User: The target is an FHA domain-containing protein from Chloroflexota.

Target sequence: MSGKFCPICKNKNKREAGTCKFCGAQLTETHTDRATTTRNTSGLRNIPKNIPESFIDYELIPKNGVALYAAGASKPSYLHIDKELIIGRKEGKSSEKFLDLSDLDSFNLGLSRRHAVIRHVETGYEVIDLSSTNGSWLNNERLVPNKPYKLGSGAQMRFGLLQILIIYHSGLKPGT

Starting minibinder sequence: DIFLIRIAKYLLHLTYLAKSNGDDRLFRYYRRKLIRVLREIESRRISKRSRRIVKEMYRFLEILQ

Predicted complex (target, then binder):
Amino acid sequence: MSGKFCPICKNKNKREAGTCKFCGAQLTETHTDRATTTRNTSGLRNIPKNIPESFIDYELIPKNGVALYAAGASKPSYLHIDKELIIGRKEGKSSEKFLDLSDLDSFNLGLSRRHAVIRHVETGYEVIDLSSTNGSWLNNERLVPNKPYKLGSGAQMRFGLLQILIIYHSGLKPGT
Amino acid sequence: DIFLIRIAKYLLHLTYLAKSNGDDRLFRYYRRKLIRVLREIESRRISKRSRRIVKEMYRFLEILQ
């Protein structure tokens, strides 16, 4: 074998390489460090609470709206939520406003037809699981069905396998 | 080139999202795509401001690692 493959991007690197020249992943020594070994690295426990402000294009976000970053989508969704935005597998025409997931395979993401809703309320935004089959999470905490949860800017959500990050003009940080 | 910077910011958000959800496979996937875009940006004639943003993105990726 004349080289080694990056465990992340699968590109071939020189045998002596310490860092993948294509994606920057570390290639040294710890090849036998399967998931169980890497779970114990202290670096993984210190995930920043927020993306730095310099990386947020606030000018693209409606003043009274949100940006939704859905994993797998080709671009962010910049939209205004008047009252409600349904997360789910839209089938046919509907009077309800659904997040546009046409770039994604909603069925394989485990989405119910009406999985969850993001509501615009007097105090900001809320998320509610609509008794979905595969569940909903907010910041890695499982949501109780049909219970509203406050949705701060920078919150990370998961609906089945669909991952969504929300950013909006709050002036205040999420929670305290 | 503002479009490439915007794409890089988008990929950075997805990289962060995947890391925050503990999705190592998706984290590595978006990180790889982001680095490719960052290298494309660096290959062009770009402003000092754009170089600073790119450097800050690399630093943030190191923090996420």

Reply: Every structure and every effect on binding described here is predicted by computation, not measured.

User: What does R6Q do in the binder's first helix?

Reply: Predicted affinity decreases sharply. Gln6 lies against the target's Leu60, just as Arg6 does, and the binder's Ser20 trades packing on target Gln156 for a hydrogen bond. These contacts do not explain so large a loss, and the starting design remains the reference.

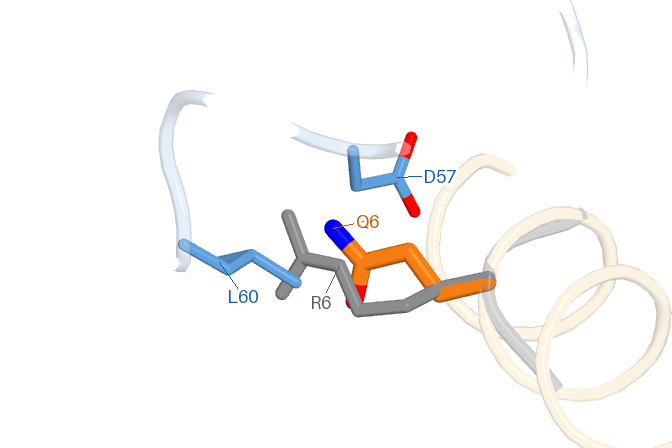
R6Q near target Asp57 and Leu60, with the old binder laid onto the new pose; the old side chain is gray, the new one orange and target residues blue. Only one of the repeated predictions is pictured each time, with dashes for its possible hydrogen bonds; the text counts only contacts that most of the models share.

User: What about Y10H, one turn along?

Reply: Predicted binding is stronger, and this mutant becomes the reference. Like Tyr10, His10 rests against the target's Tyr69, Ser74, Lys75 and Pro76, although the hydrogen bond to the backbone of target Ala73 disappears. The smaller ring may fit more comfortably against this loop.

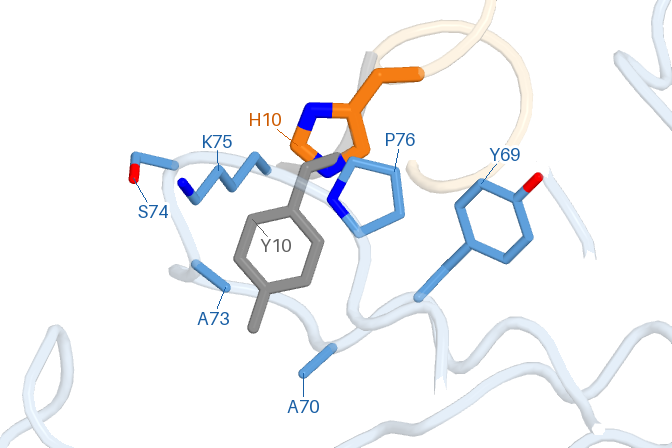
Y10H beside target Tyr69, Ala73, Ser74, Lys75 and Pro76.

User: With His10 in place, how does R6F fare?

Reply: It brings a large decrease in predicted affinity and is dropped. Arg6 touches the target's Leu60, but with Phe6 the binder has no reliable placement. A hydrophobic neighbor does not guarantee that a rigid aromatic ring will fit.

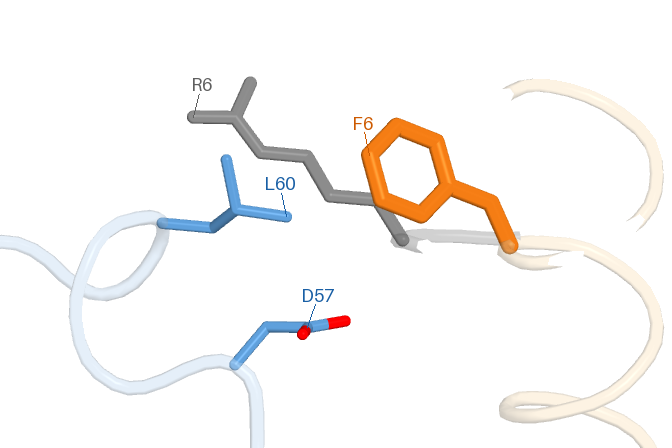
R6F with target Asp57 and Leu60.

User: And L17F, farther along that helix?

Reply: Predicted binding is much weaker, so Leu17 stays. It nestles against the target's Gln156, Gln163, Ile164 and Leu165, whereas Phe17 yields no dependable complex. The ring is probably too bulky for this patch of strands.

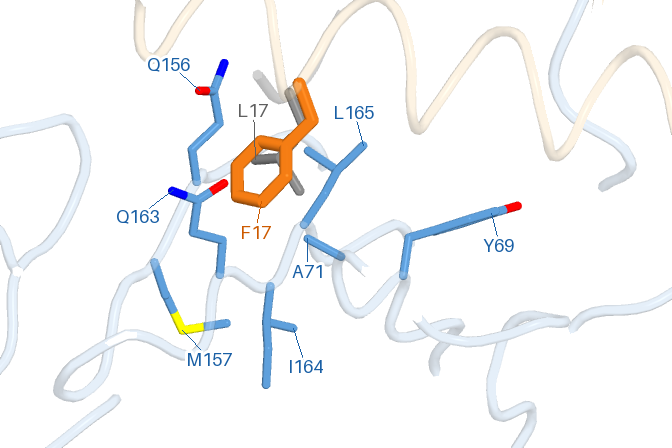
L17F among target residues including Gln156, Gln163, Ile164 and Leu165.

User: What happens when H10T is paired with F60L in the third helix?

Reply: Predicted affinity decreases steeply, and neither is kept. In the reference, His10 meets the target's Tyr69 and the loop around Lys75, while Phe60 covers target Pro48, Ile51, Pro52 and Phe55. The mutant's position is uncertain. Both mutations replace a ring with something smaller, and either could be responsible.

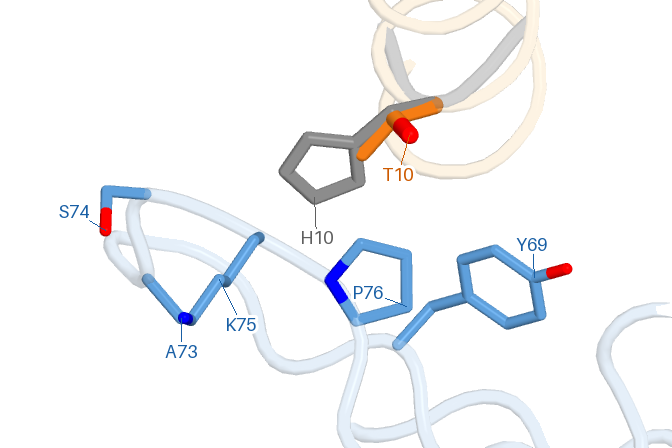
H10T near target Tyr69, Ser74, Lys75 and Pro76, with the mutant laid onto the earlier pose.

User: What is the effect of L14M in the first helix?

Reply: Predicted binding becomes far weaker, and Leu14 is retained. Leucine touches the target's Tyr69; methionine also reaches Ala70 and Ala71, but the binder shifts. Its His10 gains a hydrogen bond to the backbone of target Ala73 while leaving Tyr69, and its Tyr16 leaves target Leu165. The extra reach may come at the cost of packing elsewhere.

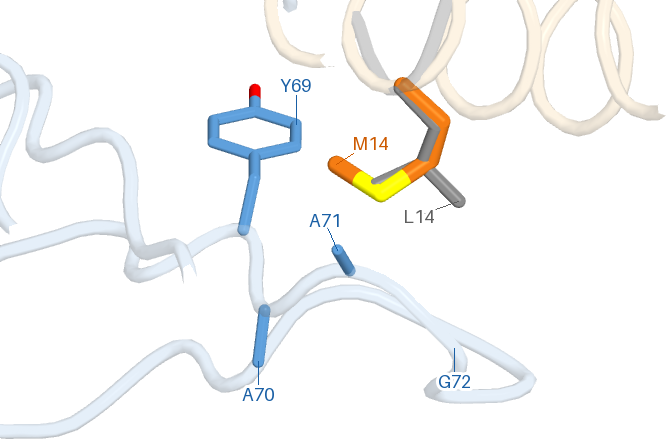
L14M with target Tyr69, Ala70 and Ala71, the old binder laid onto the new pose.

User: How about L14I together with L17A?

Reply: There is a large decrease in predicted affinity, so both leucines stay. Leu14 normally meets the target's Tyr69, and Leu17 the patch around target Gln163 and Leu165; the mutant cannot be placed with confidence. Alanine could leave a gap, or isoleucine's branching could fit poorly, but the pair does not separate these effects.

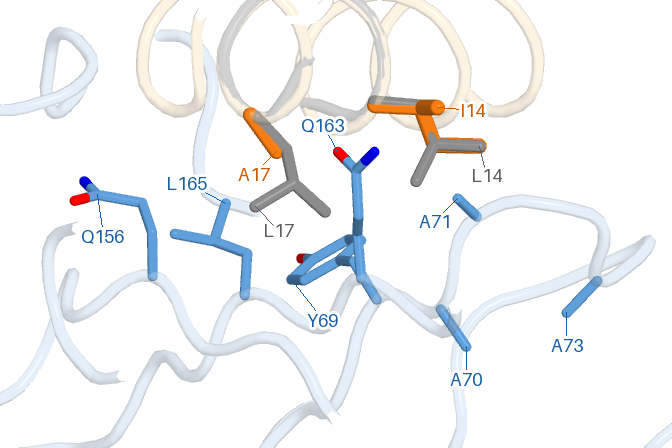
L17A and L14I near target Tyr69, Gln156, Gln163 and Leu165, with the mutant laid onto the earlier pose.

User: What does L12H do, also in the first helix?

Reply: Predicted binding is substantially weaker, and the reference is unchanged. Leu12 sits against the target's Ile51 and Phe55, while His12 gives no convincing bound arrangement. A polar ring likely suits these greasy neighbors poorly.

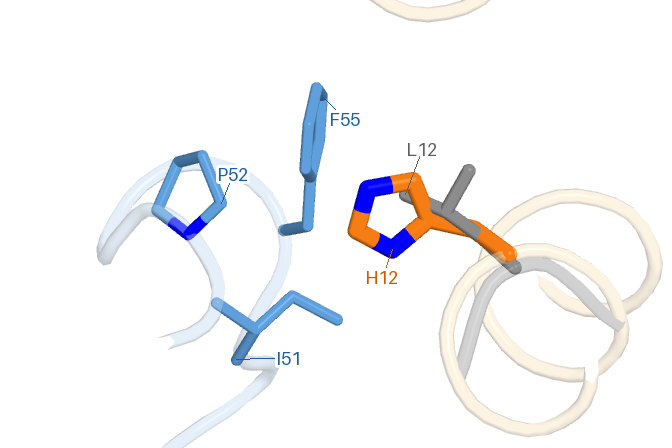
L12H by target Ile51, Pro52 and Phe55, with the mutant laid onto the earlier pose.

User: And the combination of R6L and F60T?

Reply: Predicted affinity decreases greatly, and the pair is discarded. Arg6 ordinarily contacts the target's Leu60, and Phe60 spans target Pro48, Ile51, Pro52 and Phe55. The mutant finds no trustworthy placement. Small, polar threonine would cover that hydrophobic surface poorly, though this mutant alone cannot assign the blame.

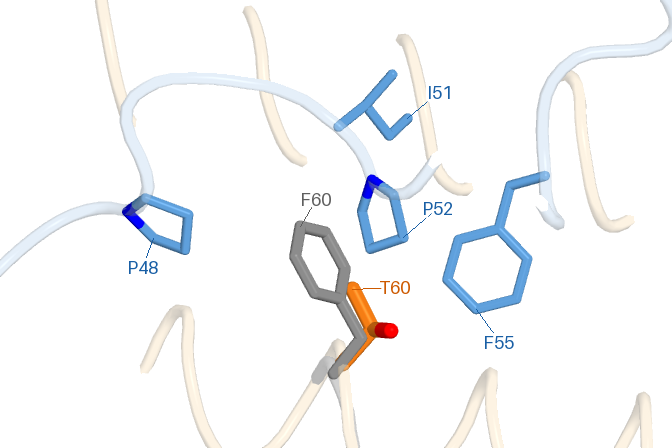
F60T facing target Pro48, Ile51, Pro52 and Phe55, with the mutant laid onto the earlier pose.

User: What about I2V, near the binder's N-terminus?

Reply: Predicted affinity is essentially unchanged, so the reference keeps Ile2. The binder moves, but neither side chain makes lasting contact with the target, which may be why removing a methyl group matters little.

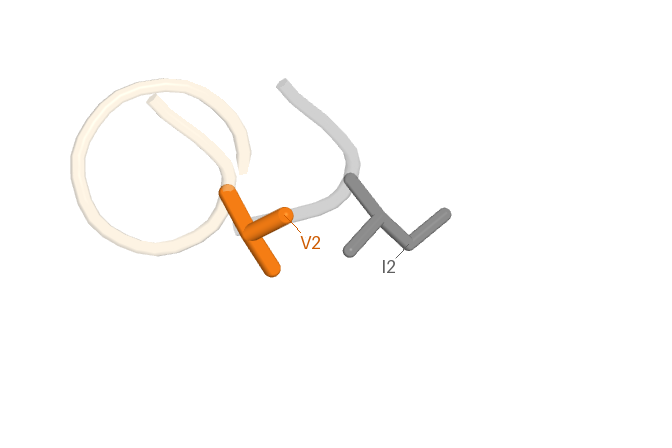
I2V, with no target residue close enough to be drawn.

User: How does E56Q in the third helix turn out?

Reply: Much weaker binding is predicted, so Glu56 stays. It leans on the target's Phe55, whereas Gln56 leaves the complex poorly defined. The mutation keeps the size and removes the charge, but that contact does not explain why charge would matter.

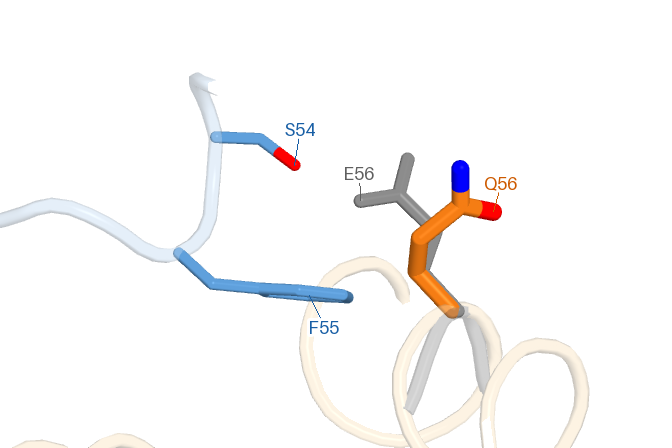
E56Q beside target Ser54 and Phe55, with the mutant laid onto the earlier pose.

User: What follows from L26F in the second helix plus L64Q in the third?

Reply: Predicted affinity decreases markedly, and neither carries forward. Leu26 only grazes the target's Ala71 and Gln163, while Phe26 settles against target Cys23. Leu64 rests on target Pro48, but Gln64 merely brushes it and Ile47. The binder shifts, and its Lys19 and Tyr29 pick up target Leu44 and Gly24, respectively. Added bulk or lost hydrophobic packing could each account for the result.

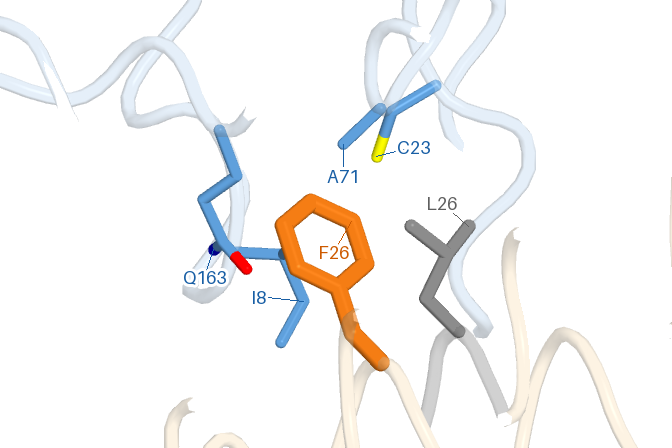
L26F with target Ile8, Cys23, Ala71 and Gln163.

User: And K9Q in the first helix with Y30R in the second?

Reply: The mutant's predicted binding is far weaker, so both are set aside. Lys9 lies along the target's Phe55 and forms a salt bridge with Asp57, and Tyr30 hydrogen-bonds to the backbone of target Gly72. No clear binding arrangement survives. Neutral glutamine cannot make that salt bridge, but replacing the tyrosine may matter too.

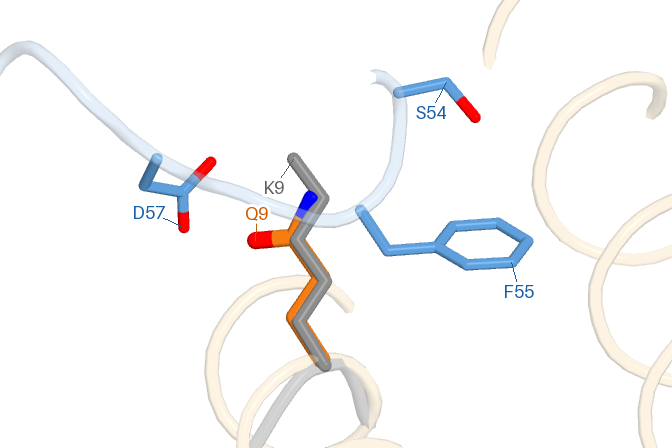
K9Q near target Ser54, Phe55 and Asp57, with the mutant laid onto the earlier pose.

User: What does H13V do in the middle of the first helix?

Reply: Predicted affinity increases, making this the new reference. His13 contacts the target's Ile51, Phe55, Tyr69 and Leu165; Val13 keeps these except Phe55. A compact nonpolar side chain plausibly suits this hydrophobic site better than a polar ring. As the binder adjusts, its Arg6 gains a salt bridge to target Glu59, its Ser20 swaps packing for a hydrogen bond with target Gln156, and its Leu64 leaves target Pro48.

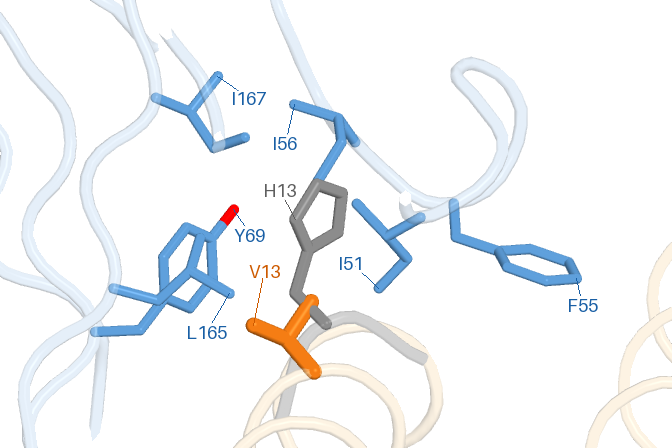
H13V among target Ile51, Phe55, Tyr69 and Leu165.

User: On that background, what about S20T and N21T at the helix's end?

Reply: Predicted binding is stronger, and both join the reference. Thr20 keeps serine's hydrogen bond to the target's Gln156 but loses the backbone bond to target Asn140. Thr21 still touches target Gln163, without asparagine's hydrogen bond. The binder resettles: its His10 leaves target Tyr69 and Ser74 to pack and hydrogen-bond with Tyr78, its Leu17 reaches target Tyr69, and its Arg6 loses the salt bridge. The gain may come from this new seating, and neither threonine can be credited alone.

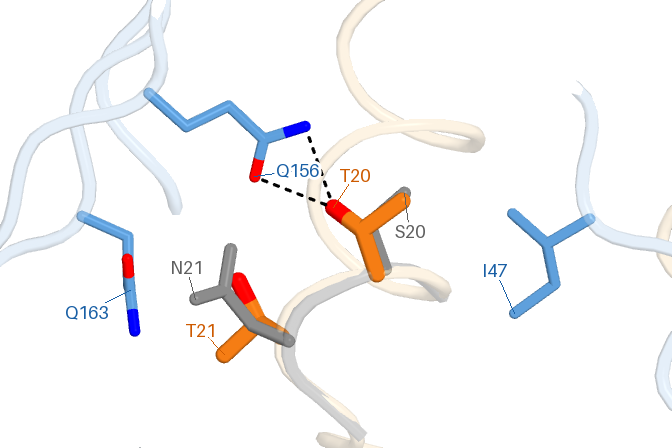
S20T and N21T with target Ile47, Gln156 and Gln163, the old binder laid onto the new pose.

User: How do R6L and L12I fare together?

Reply: Predicted affinity stays about the same, and they are not adopted. Leu6 preserves arginine's contact with the target's Leu60 and adds Asp57, while Ile12 meets target Phe55 as leucine does. A positive charge at binder position 6 thus seems dispensable here. That points toward F60T in the earlier pair, although the reference has since changed.

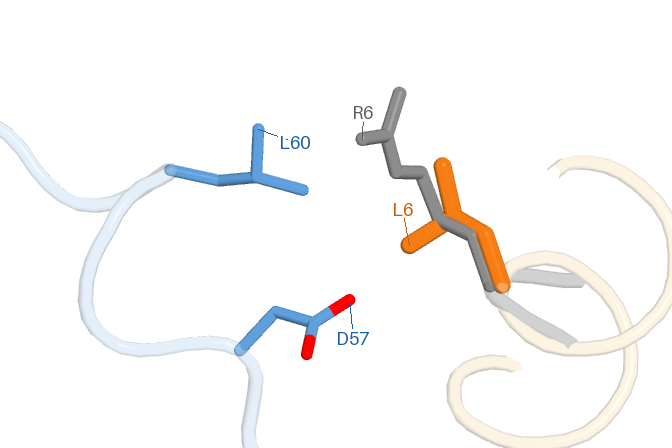
R6L next to target Asp57 and Leu60.

User: What happens with V13S?

Reply: Predicted affinity decreases drastically, so valine remains. Val13 now sits against the target's Ile51 and Tyr69, and Ser13 gives no credible placement. Together with the histidine result, this suggests that the site needs nonpolar packing and that smallness alone is not enough.

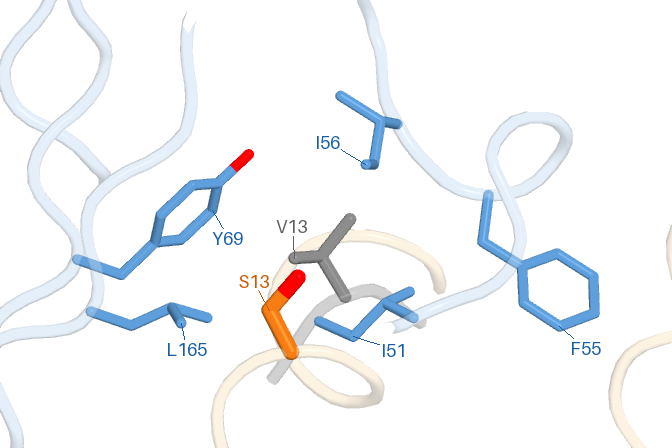
V13S among target Ile51, Phe55, Tyr69 and Leu165.

User: And L14F?

Reply: Predicted binding is neither clearly stronger nor weaker, and Leu14 stays. Phe14 keeps the contact with the target's Tyr69 and extends to Ala70, Ala73, Lys75 and Pro76. There seems to be room for a ring in this reference, so size alone may not explain methionine's earlier result. In neither case does wider contact raise predicted affinity.

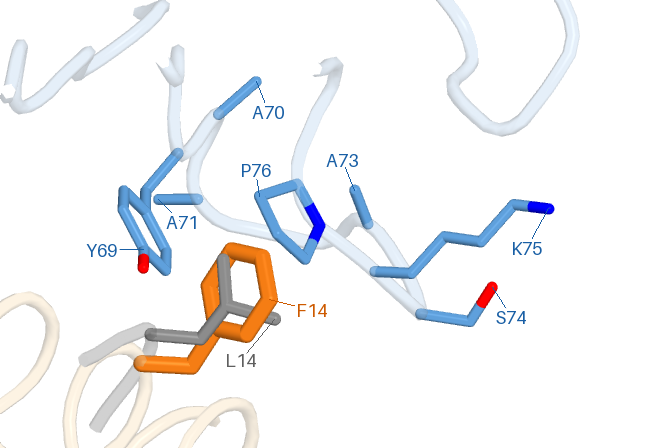
L14F with target Tyr69, Ala70, Ala73, Lys75 and Pro76.

User: Which design comes out best overall?

Reply: The one carrying Y10H, H13V, S20T and N21T. Its predicted binding is much stronger than the starting design's, and its interface is modelled with confidence.

Final sequence: DIFLIRIAKHLLVLTYLAKTTGDDRLFRYYRRKLIRVLREIESRRISKRSRRIVKEMYRFLEILQ

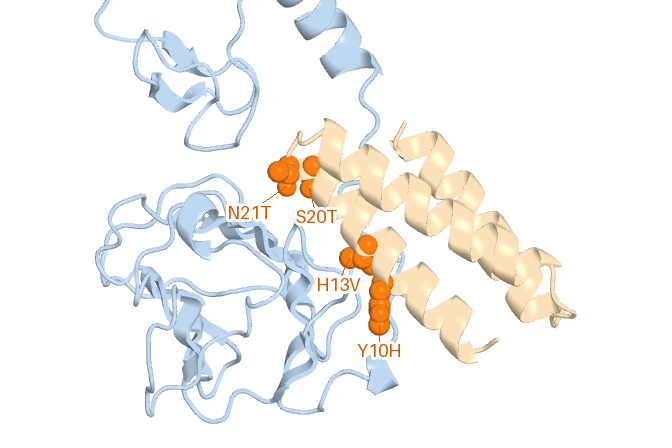
The whole final complex, with the target pale blue, the binder pale orange and side chains that differ from the start as orange spheres.

User: What does this target want from a binder?

Reply: The predictions favor a first helix that lays well-sized hydrophobic side chains on the target: leucine, or perhaps isoleucine, at position 12 against Phe55, valine at 13 against Ile51 and Tyr69, leucine or phenylalanine at 14 against Tyr69, and leucine at 17 by Gln163 and Leu165. Around that core, they favor the binder's His10 beside target Pro76 and Tyr78, and its Thr20 and Thr21 together against target Gln156 and Gln163.

The binder's Glu56 is worth keeping, and in the final model it hydrogen-bonds to target Ser54. Lys9, paired with target Asp57, and Phe60, covering target Pro48, Ile51, Pro52 and Phe55, also look valuable, though they change only alongside other mutations. Tyr16 and Tyr30 hydrogen-bond to the target's backbone, but neither is tested alone.

The predictions argue against polar side chains at binder positions 12 and 13, phenylalanine at 6 or 17, methionine at 14, and glutamine at 6 or 56. They favor a close fit over simply touching more of the target.